A minibinder against a yippee-like protein

The binder covers a patch of a yippee-like protein from Saliceae where loops, short helical segments and strands come together. Aromatic and aliphatic side chains lie here among charged residues and exposed backbone groups.

The target sequence is: MGRLFLVDLEGSSYSCKHCRTPLALKDDIISKYFCSRNSRAYLFYNVENVTFGPKEDRMMITGKHTVADIYCVVCGSILGWKYIYAYVKAHKYKEGWFVIERCKVLNPAGTPYEANQEVQVGQQTPNGQETWMAQEAQAGGGIDVDNA

The starting design is a helical minibinder of 67 residues: QKYSEKDKRILFKIFRIIRNSPDKDIKRELEELKKEHPDFDFTIKKLLNILKDVDPYLYKKVIKILQ

Modelled complex:
Amino acid sequence: MGRLFLVDLEGSSYSCKHCRTPLALKDDIISKYFCSRNSRAYLFYNVENVTFGPKEDRMMITGKHTVADIYCVVCGSILGWKYIYAYVKAHKYKEGWFVIERCKVLNPAGTPYEANQEVQVGQQTPNGQETWMAQEAQAGGGIDVDNA
Amino acid sequence: QKYSEKDKRILFKIFRIIRNSPDKDIKRELEELKKEHPDFDFTIKKLLNILKDVDPYLYKKVIKILQ
């Protein structure tokens, strides 16, 4: 029976919530303002120690993409997705980058994110202006992030 | 617009400068990075469009710095 080989990450990293397998360096974060359906998510330049699901076309808030779900290589927990192809020209910069739902990981300090505190799509402020402060207080992710 | 692996690495370096460098140094550091990669045609307009999409807080920061 073969041994599972894990990639060592040099630096502060996010790790699988269930098995603590290192997944992504803090320094590889591109954005903390993505989301899946009801969860805040982080966009990463690179993610290690995952397996890939089948490539699937999905209609996202930002248009049609081909993605592959990513799973922890050790415990099989679903973590998020990798962008394979973007059909909208303006979003092709995402190809090859990864999204991890933050409720699926421990932060570099080893602390989990509580699922019941995940934010929803934000609402406008009472005066009709949308600000990131209002989105952060009510529901992170906002309208401009992908929803898989 | 298609991005090579080299282009993605350069774009990622731009994000790291904007996120981590002191505000007074950002414009200079971006110009130095552009000099190091002369075949990388990345305009401020393209950067701002991407930032607005992925990180509105950095977008607002960069607008103020580049004014």

Every structure and effect described here is computed, not measured. Each candidate is made from the working design, the best so far, and compared with it. Residues belong to the binder unless identified as the target's.

For Asp55 to Gln, the predicted result is that binding deteriorates sharply. Asp55 sits in a loop against target Tyr33, and with glutamine no reliable complex is found. In this setting the loop may not accommodate a longer, uncharged side chain. The starting design stays.

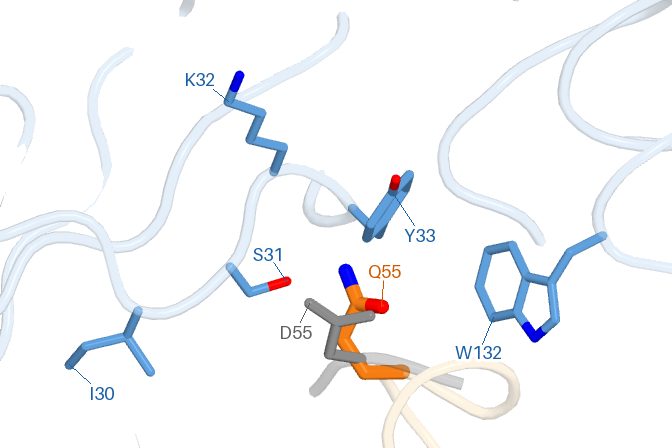
Asp55 to Gln, laid onto the earlier pose, with the old side chain gray, the new one orange and target residues, including Ser31 and Tyr33, blue. Here and below, any dashes link polar atoms that lie close in one sampled model; a bond that most other predictions lack is treated as absent in the text.

Lys2 to Ser, Asp7 to Glu and Arg16 to Lys on the binder send predicted binding up. Ser2, in the opening loop, hydrogen-bonds to target Glu95, whereas lysine had no steady partner. In helix 1, position 7 remains out of contact, and Lys16 only grazes target Asp27, giving up arginine's salt bridge. Asp55 also gains a hydrogen bond to target Ser31. The new bonds may outweigh the lost bridge, although no replacement is tested alone. All three enter the working design.

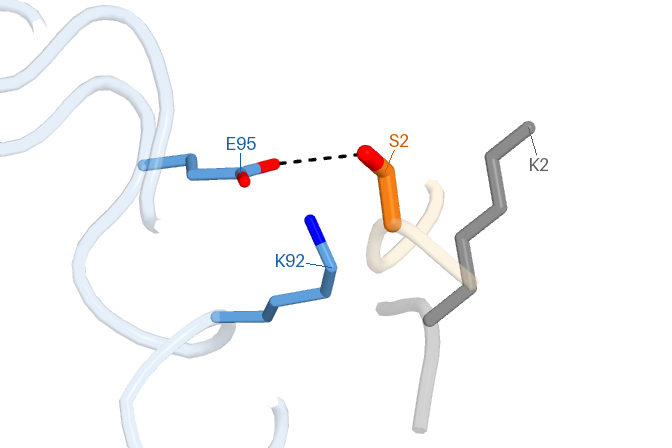
Lys2 to Ser, with target Lys92 and Glu95.

If we introduce Arg9 to Leu, Lys52 to His, Asp53 to Asn and Tyr57 to Leu, we see looser modelled binding. Leu9 settles against target Tyr45, while His52 has no partner. In helix 3, Asn53 loses aspartate's salt bridge to target Lys94 and its hydrogen bonds to target His91 and Tyr93. In helix 4, Leu57 and Pro56 part from target Trp132. The lost charge could contribute, but the effects cannot be separated, and the set is dropped.

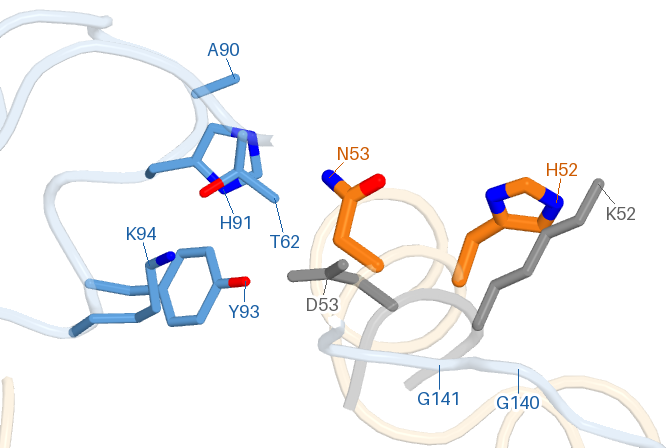
Asp53 to Asn and Lys52 to His, near target His91, Tyr93, Lys94 and Gly141.

Asp55 to Gln, now on the updated working design, gives a much worse predicted binder. Here aspartate hydrogen-bonds to target Ser31 and rests against both it and target Tyr33. The candidate cannot be placed with confidence, perhaps because this arrangement depends on a short side chain. Asp55 remains.

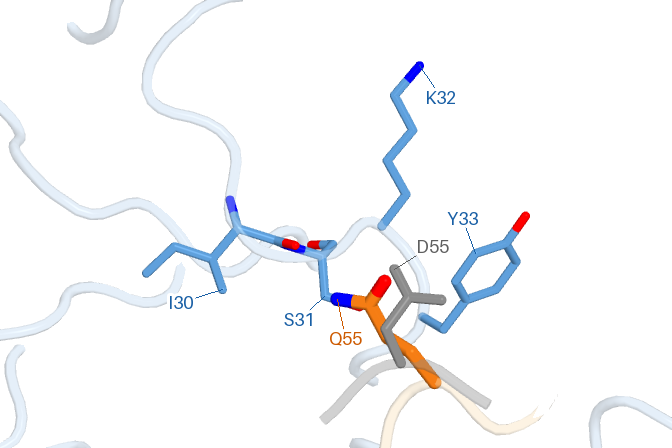
Asp55 to Gln, overlaid on the earlier pose beside target Ile30, Ser31, Lys32 and Tyr33.

Carrying Gln1 to Met, Tyr3 to Arg, Phe12 to Leu and Pro56 to Asp, the binder is severely impaired in predicted binding. No dependable pose remains. In the working design, Tyr3 lies against target Lys92 and Tyr93, Phe12 covers target Asp28, Ile30 and Tyr45, and Pro56 meets target Trp132 and Glu136; Gln1 merely brushes target Lys92. Removing two aromatic rings is a plausible cause, and none of the replacements is kept.

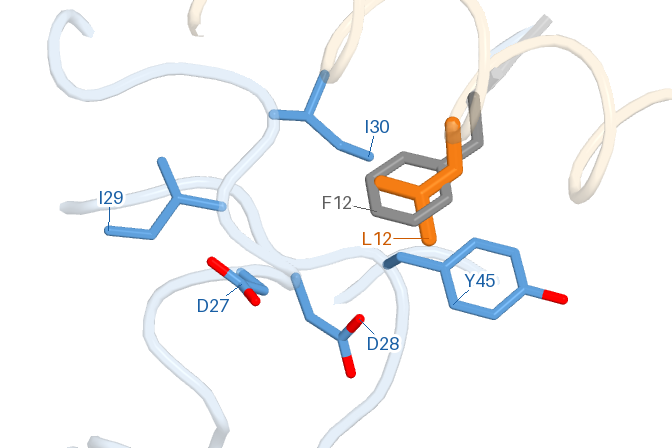
Phe12 to Leu, with target Asp28, Ile30 and Tyr45 among its neighbours.

In computed binding, the Tyr3 to Asn candidate is greatly impaired. The small amide fails to maintain the ring's contact with target Lys92 and Tyr93. The binder shifts, breaking the hydrogen bonds from Ser2 to target Glu95 and from Asp55 to target Ser31. This single replacement suggests that the broad face of tyrosine helps position the whole binder, and Tyr3 stays.

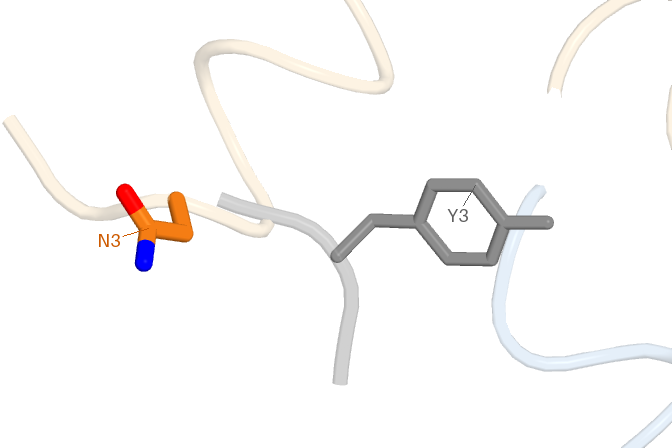
Tyr3 to Asn, with the old binder laid onto the new pose and no target residue near enough to draw.

The takeaway for Asn20 to Asp is that predicted binding improves. Neither side chain makes steady contact with the target from this site in helix 1. Its neighbour Arg19, however, trades a hydrogen bond to the backbone of target Ile30 for one to the backbone of target Asp27, and now lies against that residue. The new negative charge may help orient the arginine, an indirect effect. Asp20 joins the working design.

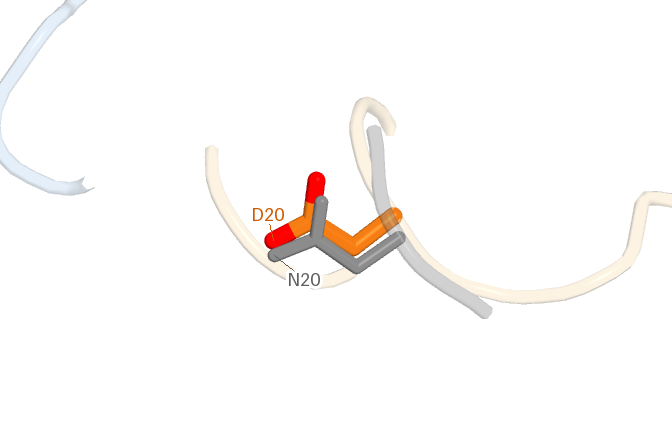
Asn20 to Asp, with no target residue close enough to appear.

Asp25 to Glu, Ile44 to Leu, Leu48 to Ile and Tyr57 to Asp on the binder move computed binding up. The first three, in helices 2 and 3, have no steady target contact before or after, and Asp57 gives up tyrosine's contact with target Tyr33. The pose shifts so that Val54 fits against target Ile30 and Ser31, while Asp53 eases away from target His91 and Asp55 releases target Ser31. Closer seating of Val54 may explain the gain, but which replacement causes it is unknown. All four are carried forward.

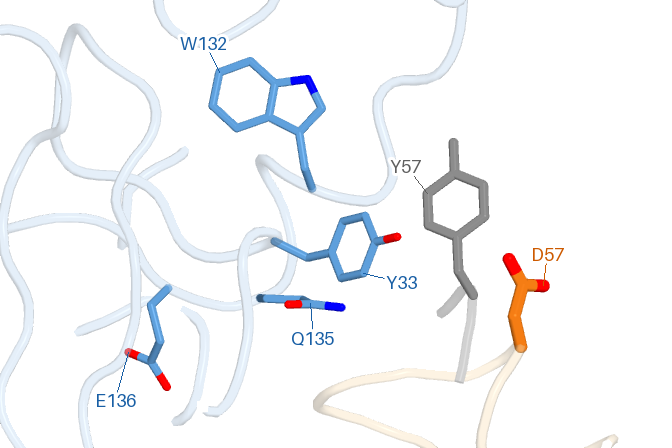
Tyr57 to Asp, with target Tyr33, Trp132, Gln135 and Glu136.

If we introduce Lys8 to Met, Leu11 to Met, Phe12 to Met and Arg19 to Tyr, the expected binding is far looser. The candidate has no convincing placement. These replacements rebuild the contact face of helix 1, where Lys8 hydrogen-bonds to the backbone of target Glu95, Leu11 meets target Trp97, Phe12 covers target Ile30 and Tyr45, and Arg19 bonds to the backbone of target Asp27 and Ile29. Methionine offers neither lysine's donor group nor phenylalanine's flat ring, which may be part of the cost. The working design stands.

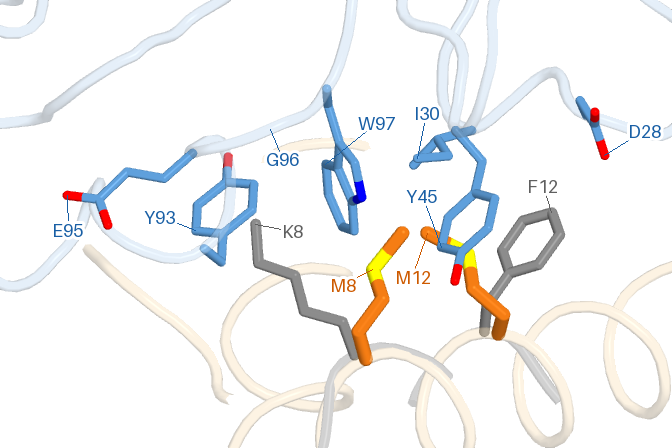
Phe12 to Met and Lys8 to Met, laid onto the earlier pose near target Ile30, Tyr45, Glu95 and Trp97.

Tyr3 to Ile, Ile50 to Met and Val54 to Leu make a far worse binder in the prediction. Ile3 loses hold of target Lys92 and Tyr93. In helix 3, Met50 keeps target Tyr93 and reaches target Trp97, while Leu54 exchanges target Ile30 and Ser31 for target Phe34, losing a backbone hydrogen bond. The new hydrophobic contacts apparently do not repay the losses, of which the missing ring echoes Tyr3 to Asn. The candidate is set aside.

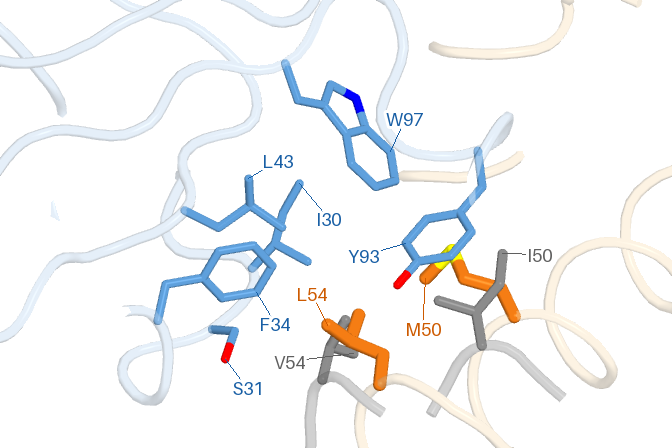
Val54 to Leu and Ile50 to Met, with target Ile30, Ser31, Phe34, Tyr93 and Trp97.

Carrying Lys8 to Met, Arg9 to Phe, Asp53 to Leu and Val54 to Trp, the binder is predicted to bind much more weakly. Its position on the target becomes uncertain. Arg9 and Asp53 have only glancing contacts to lose, but Lys8 bonds to the backbone of target Glu95, and Val54 fits among target Ile30, Ser31 and Tyr93. Tryptophan may be too bulky there, compounding the loss of lysine's amine. Nothing is retained.

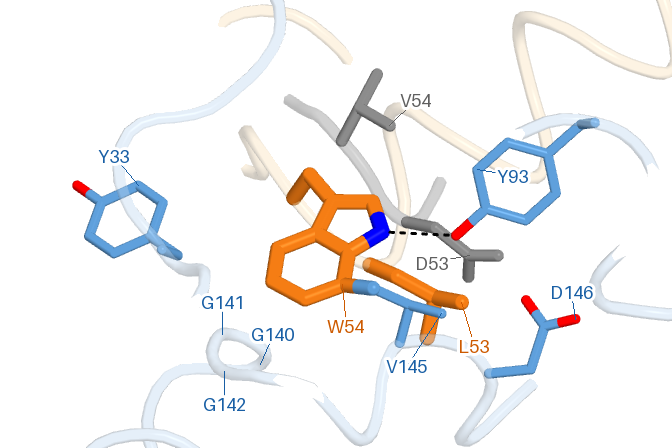
Val54 to Trp and Asp53 to Leu, near target Tyr33, Tyr93 and Gly140 to Gly142.

As for modelled binding, the candidate with Ser2 to Lys, Tyr3 to Phe and Arg19 to Glu is heavily impaired. It yields no trustworthy complex and is discarded. Position 3 keeps a ring, but the serine that bonds to target Glu95 is gone. Glutamate cannot donate arginine's hydrogen bonds to the target backbone, and it would bring negative charge toward target Asp27, making it a likely but unproven contributor.

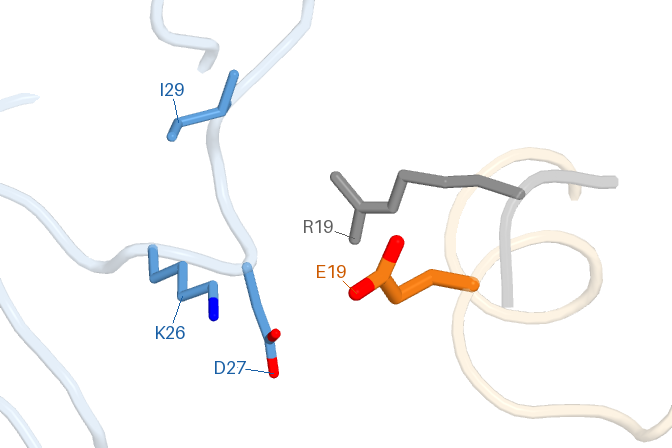
Arg19 to Glu, superimposed on the earlier pose with target Lys26, Asp27 and Ile29.

For Asp55 to Gln in the present working design, the finding is that predicted binding holds about steady. Aspartate by now only skims target Tyr33; glutamine hydrogen-bonds to the backbone of target Ile30 as the pose shifts. A replacement that was very costly in earlier designs is thus tolerated, possibly because the reseated binder relies less on Asp55. With no clear gain, it is not adopted.

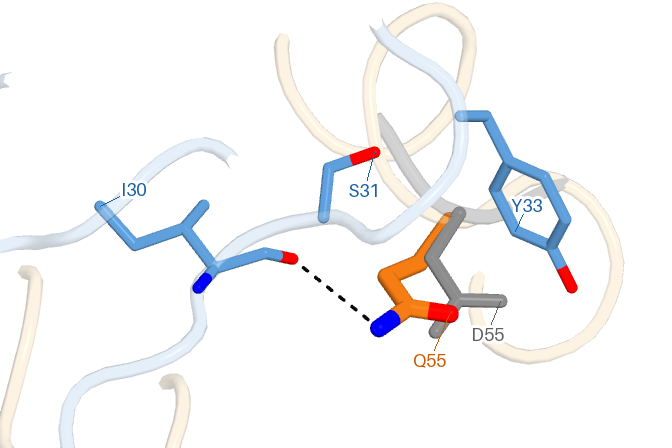
Asp55 to Gln, with target Ile30, Ser31 and Tyr33.

Arg9 to Trp on the binder brings expected binding down. Both side chains scarcely reach target Tyr45 from helix 1, so the large ring adds no real packing. The contacts do not explain the decline. Arg9 is kept.

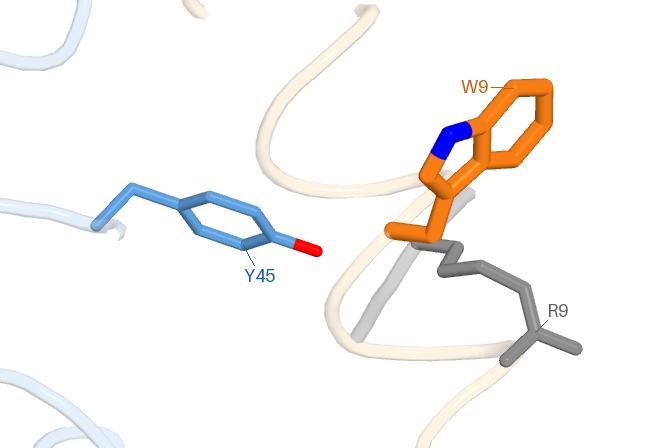
Arg9 to Trp, beside target Tyr45.

If we introduce Phe15 to Leu, we see looser predicted binding. Leucine still meets target Ile30 from helix 1, but Val54 loses its contact with that residue. Asp55 settles against target Tyr33, and Asp20 comes close to the like charge of target Asp27. The larger ring may act as a spacer that keeps the surrounding interface aligned, and Phe15 stays.

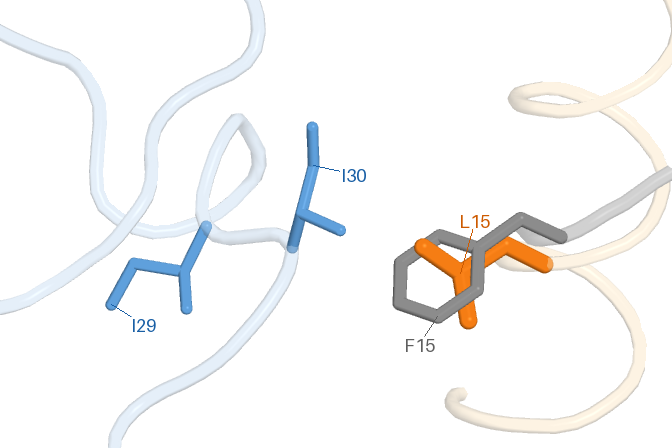
Phe15 to Leu, with target Ile29 and Ile30.

Leu11 to Lys, Phe15 to Tyr and Arg19 to Leu give a much poorer computed binder. No reliable bound arrangement emerges. Lysine puts a charge where leucine lay against target Trp97, tyrosine adds a hydroxyl near nonpolar target Ile30, and leucine cannot reproduce arginine's bonds to the target backbone. Any of these mismatches could matter, and the working design is unchanged.

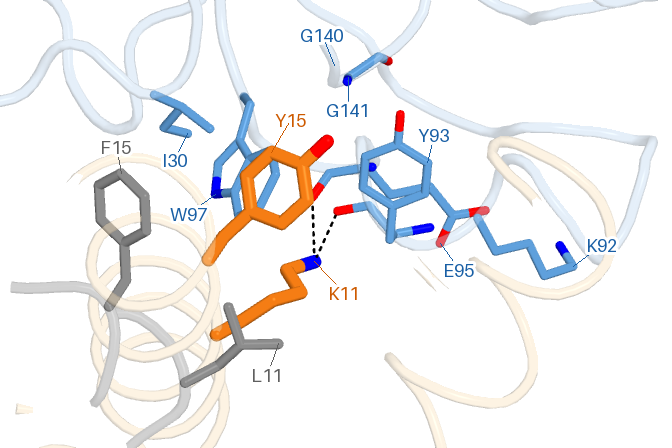
Leu11 to Lys and Phe15 to Tyr, with target residues including Ile30, Tyr93 and Trp97.

Carrying Arg19 to Phe, the binder is greatly weakened in predicted binding. The ring lies against target Ile30, and the hydrogen bonds to the backbone of target Asp27 and Ile29 disappear. In the shifted pose, Phe15 reaches target Tyr93 and Trp97 and Lys16 bonds to the backbone of target Ile29, but Leu11 leaves target Trp97, and Val54 loses target Ile30 and its bond to target Ser31. Arginine's directional bonds appear to hold the helix in register, and it is retained.

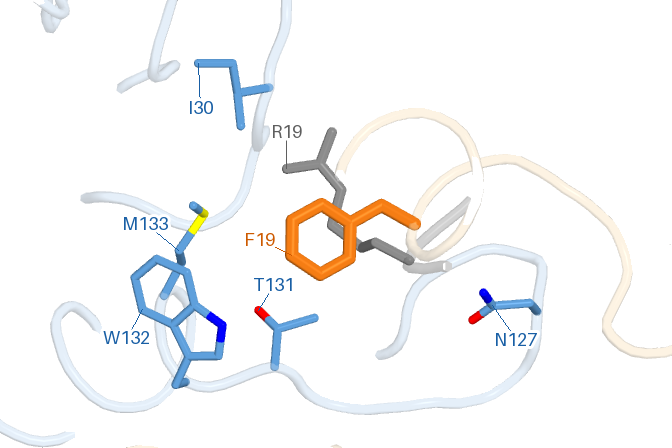
Arg19 to Phe, with the old binder laid onto the new pose near target Ile30, Trp132 and Met133.

In expected binding, the candidate with Lys8 to Leu, Phe12 to Tyr and Phe15 to Tyr is severely impaired. It cannot be confidently positioned and is dropped. Leucine removes the donor to the backbone of target Glu95, and both rings that met target Ile30 acquire hydroxyl groups. Burying a hydroxyl without a partner is generally costly, though that effect cannot be told apart from the loss of lysine.

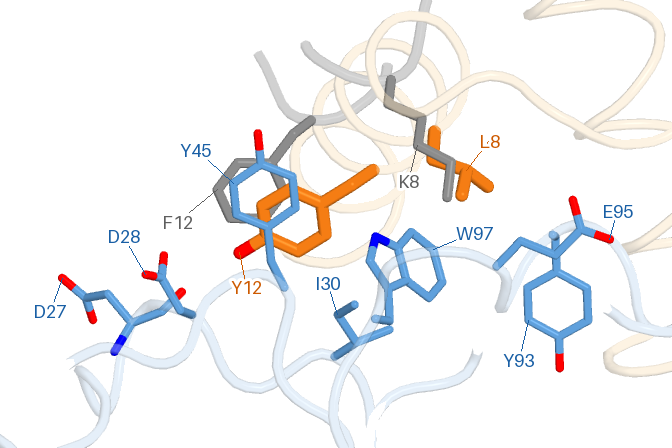
Phe12 to Tyr and Lys8 to Leu, with target Asp28, Ile30, Tyr45, Glu95 and Trp97.

The best design overall carries Lys2 to Ser, Asp7 to Glu, Arg16 to Lys, Asn20 to Asp, Asp25 to Glu, Ile44 to Leu, Leu48 to Ile and Tyr57 to Asp. Its predicted binding is far better than that of the starting design, and its interface is modelled with confidence.

Its sequence is: QSYSEKEKRILFKIFKIIRDSPDKEIKRELEELKKEHPDFDFTLKKLINILKDVDPDLYKKVIKILQ

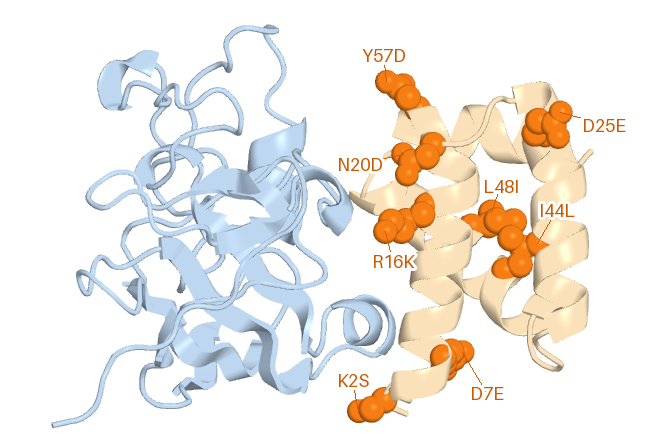
The final complex, with the target pale blue, the binder pale orange and side chains that differ from the start shown as orange spheres.

The predictions favor a nonpolar centre flanked by hydrogen bonds, largely to the target's backbone. At the centre, Phe12 and Phe15 cover target Ile30, Leu11 meets target Trp97, and Ile50 meets target Tyr93. Compact Val54 fits among target Ile30, Ser31 and Tyr93 and adds a backbone hydrogen bond. At one end, Tyr3 lays its ring against target Lys92 and Tyr93, while Ser2 and Lys8 supply donors for target Glu95. At the other, Arg19 reaches the backbone of target Asp27 and Ile29, apparently helped by acidic Asp20. Single replacements support Tyr3, Phe15, Arg19 and Asp20; the other preferences rest on contacts and grouped changes.

The predictions disfavor trading the rings at positions 3 and 15 for smaller side chains, removing the donors at 8 and 19, and placing tryptophan at 9. Less certainly, they disfavor added bulk at 54 and polar groups in the nonpolar centre. Glutamine at 55 is at best neutral. The modelled gains come from replacements at the rim of the interface or away from it, with the central side chains left intact.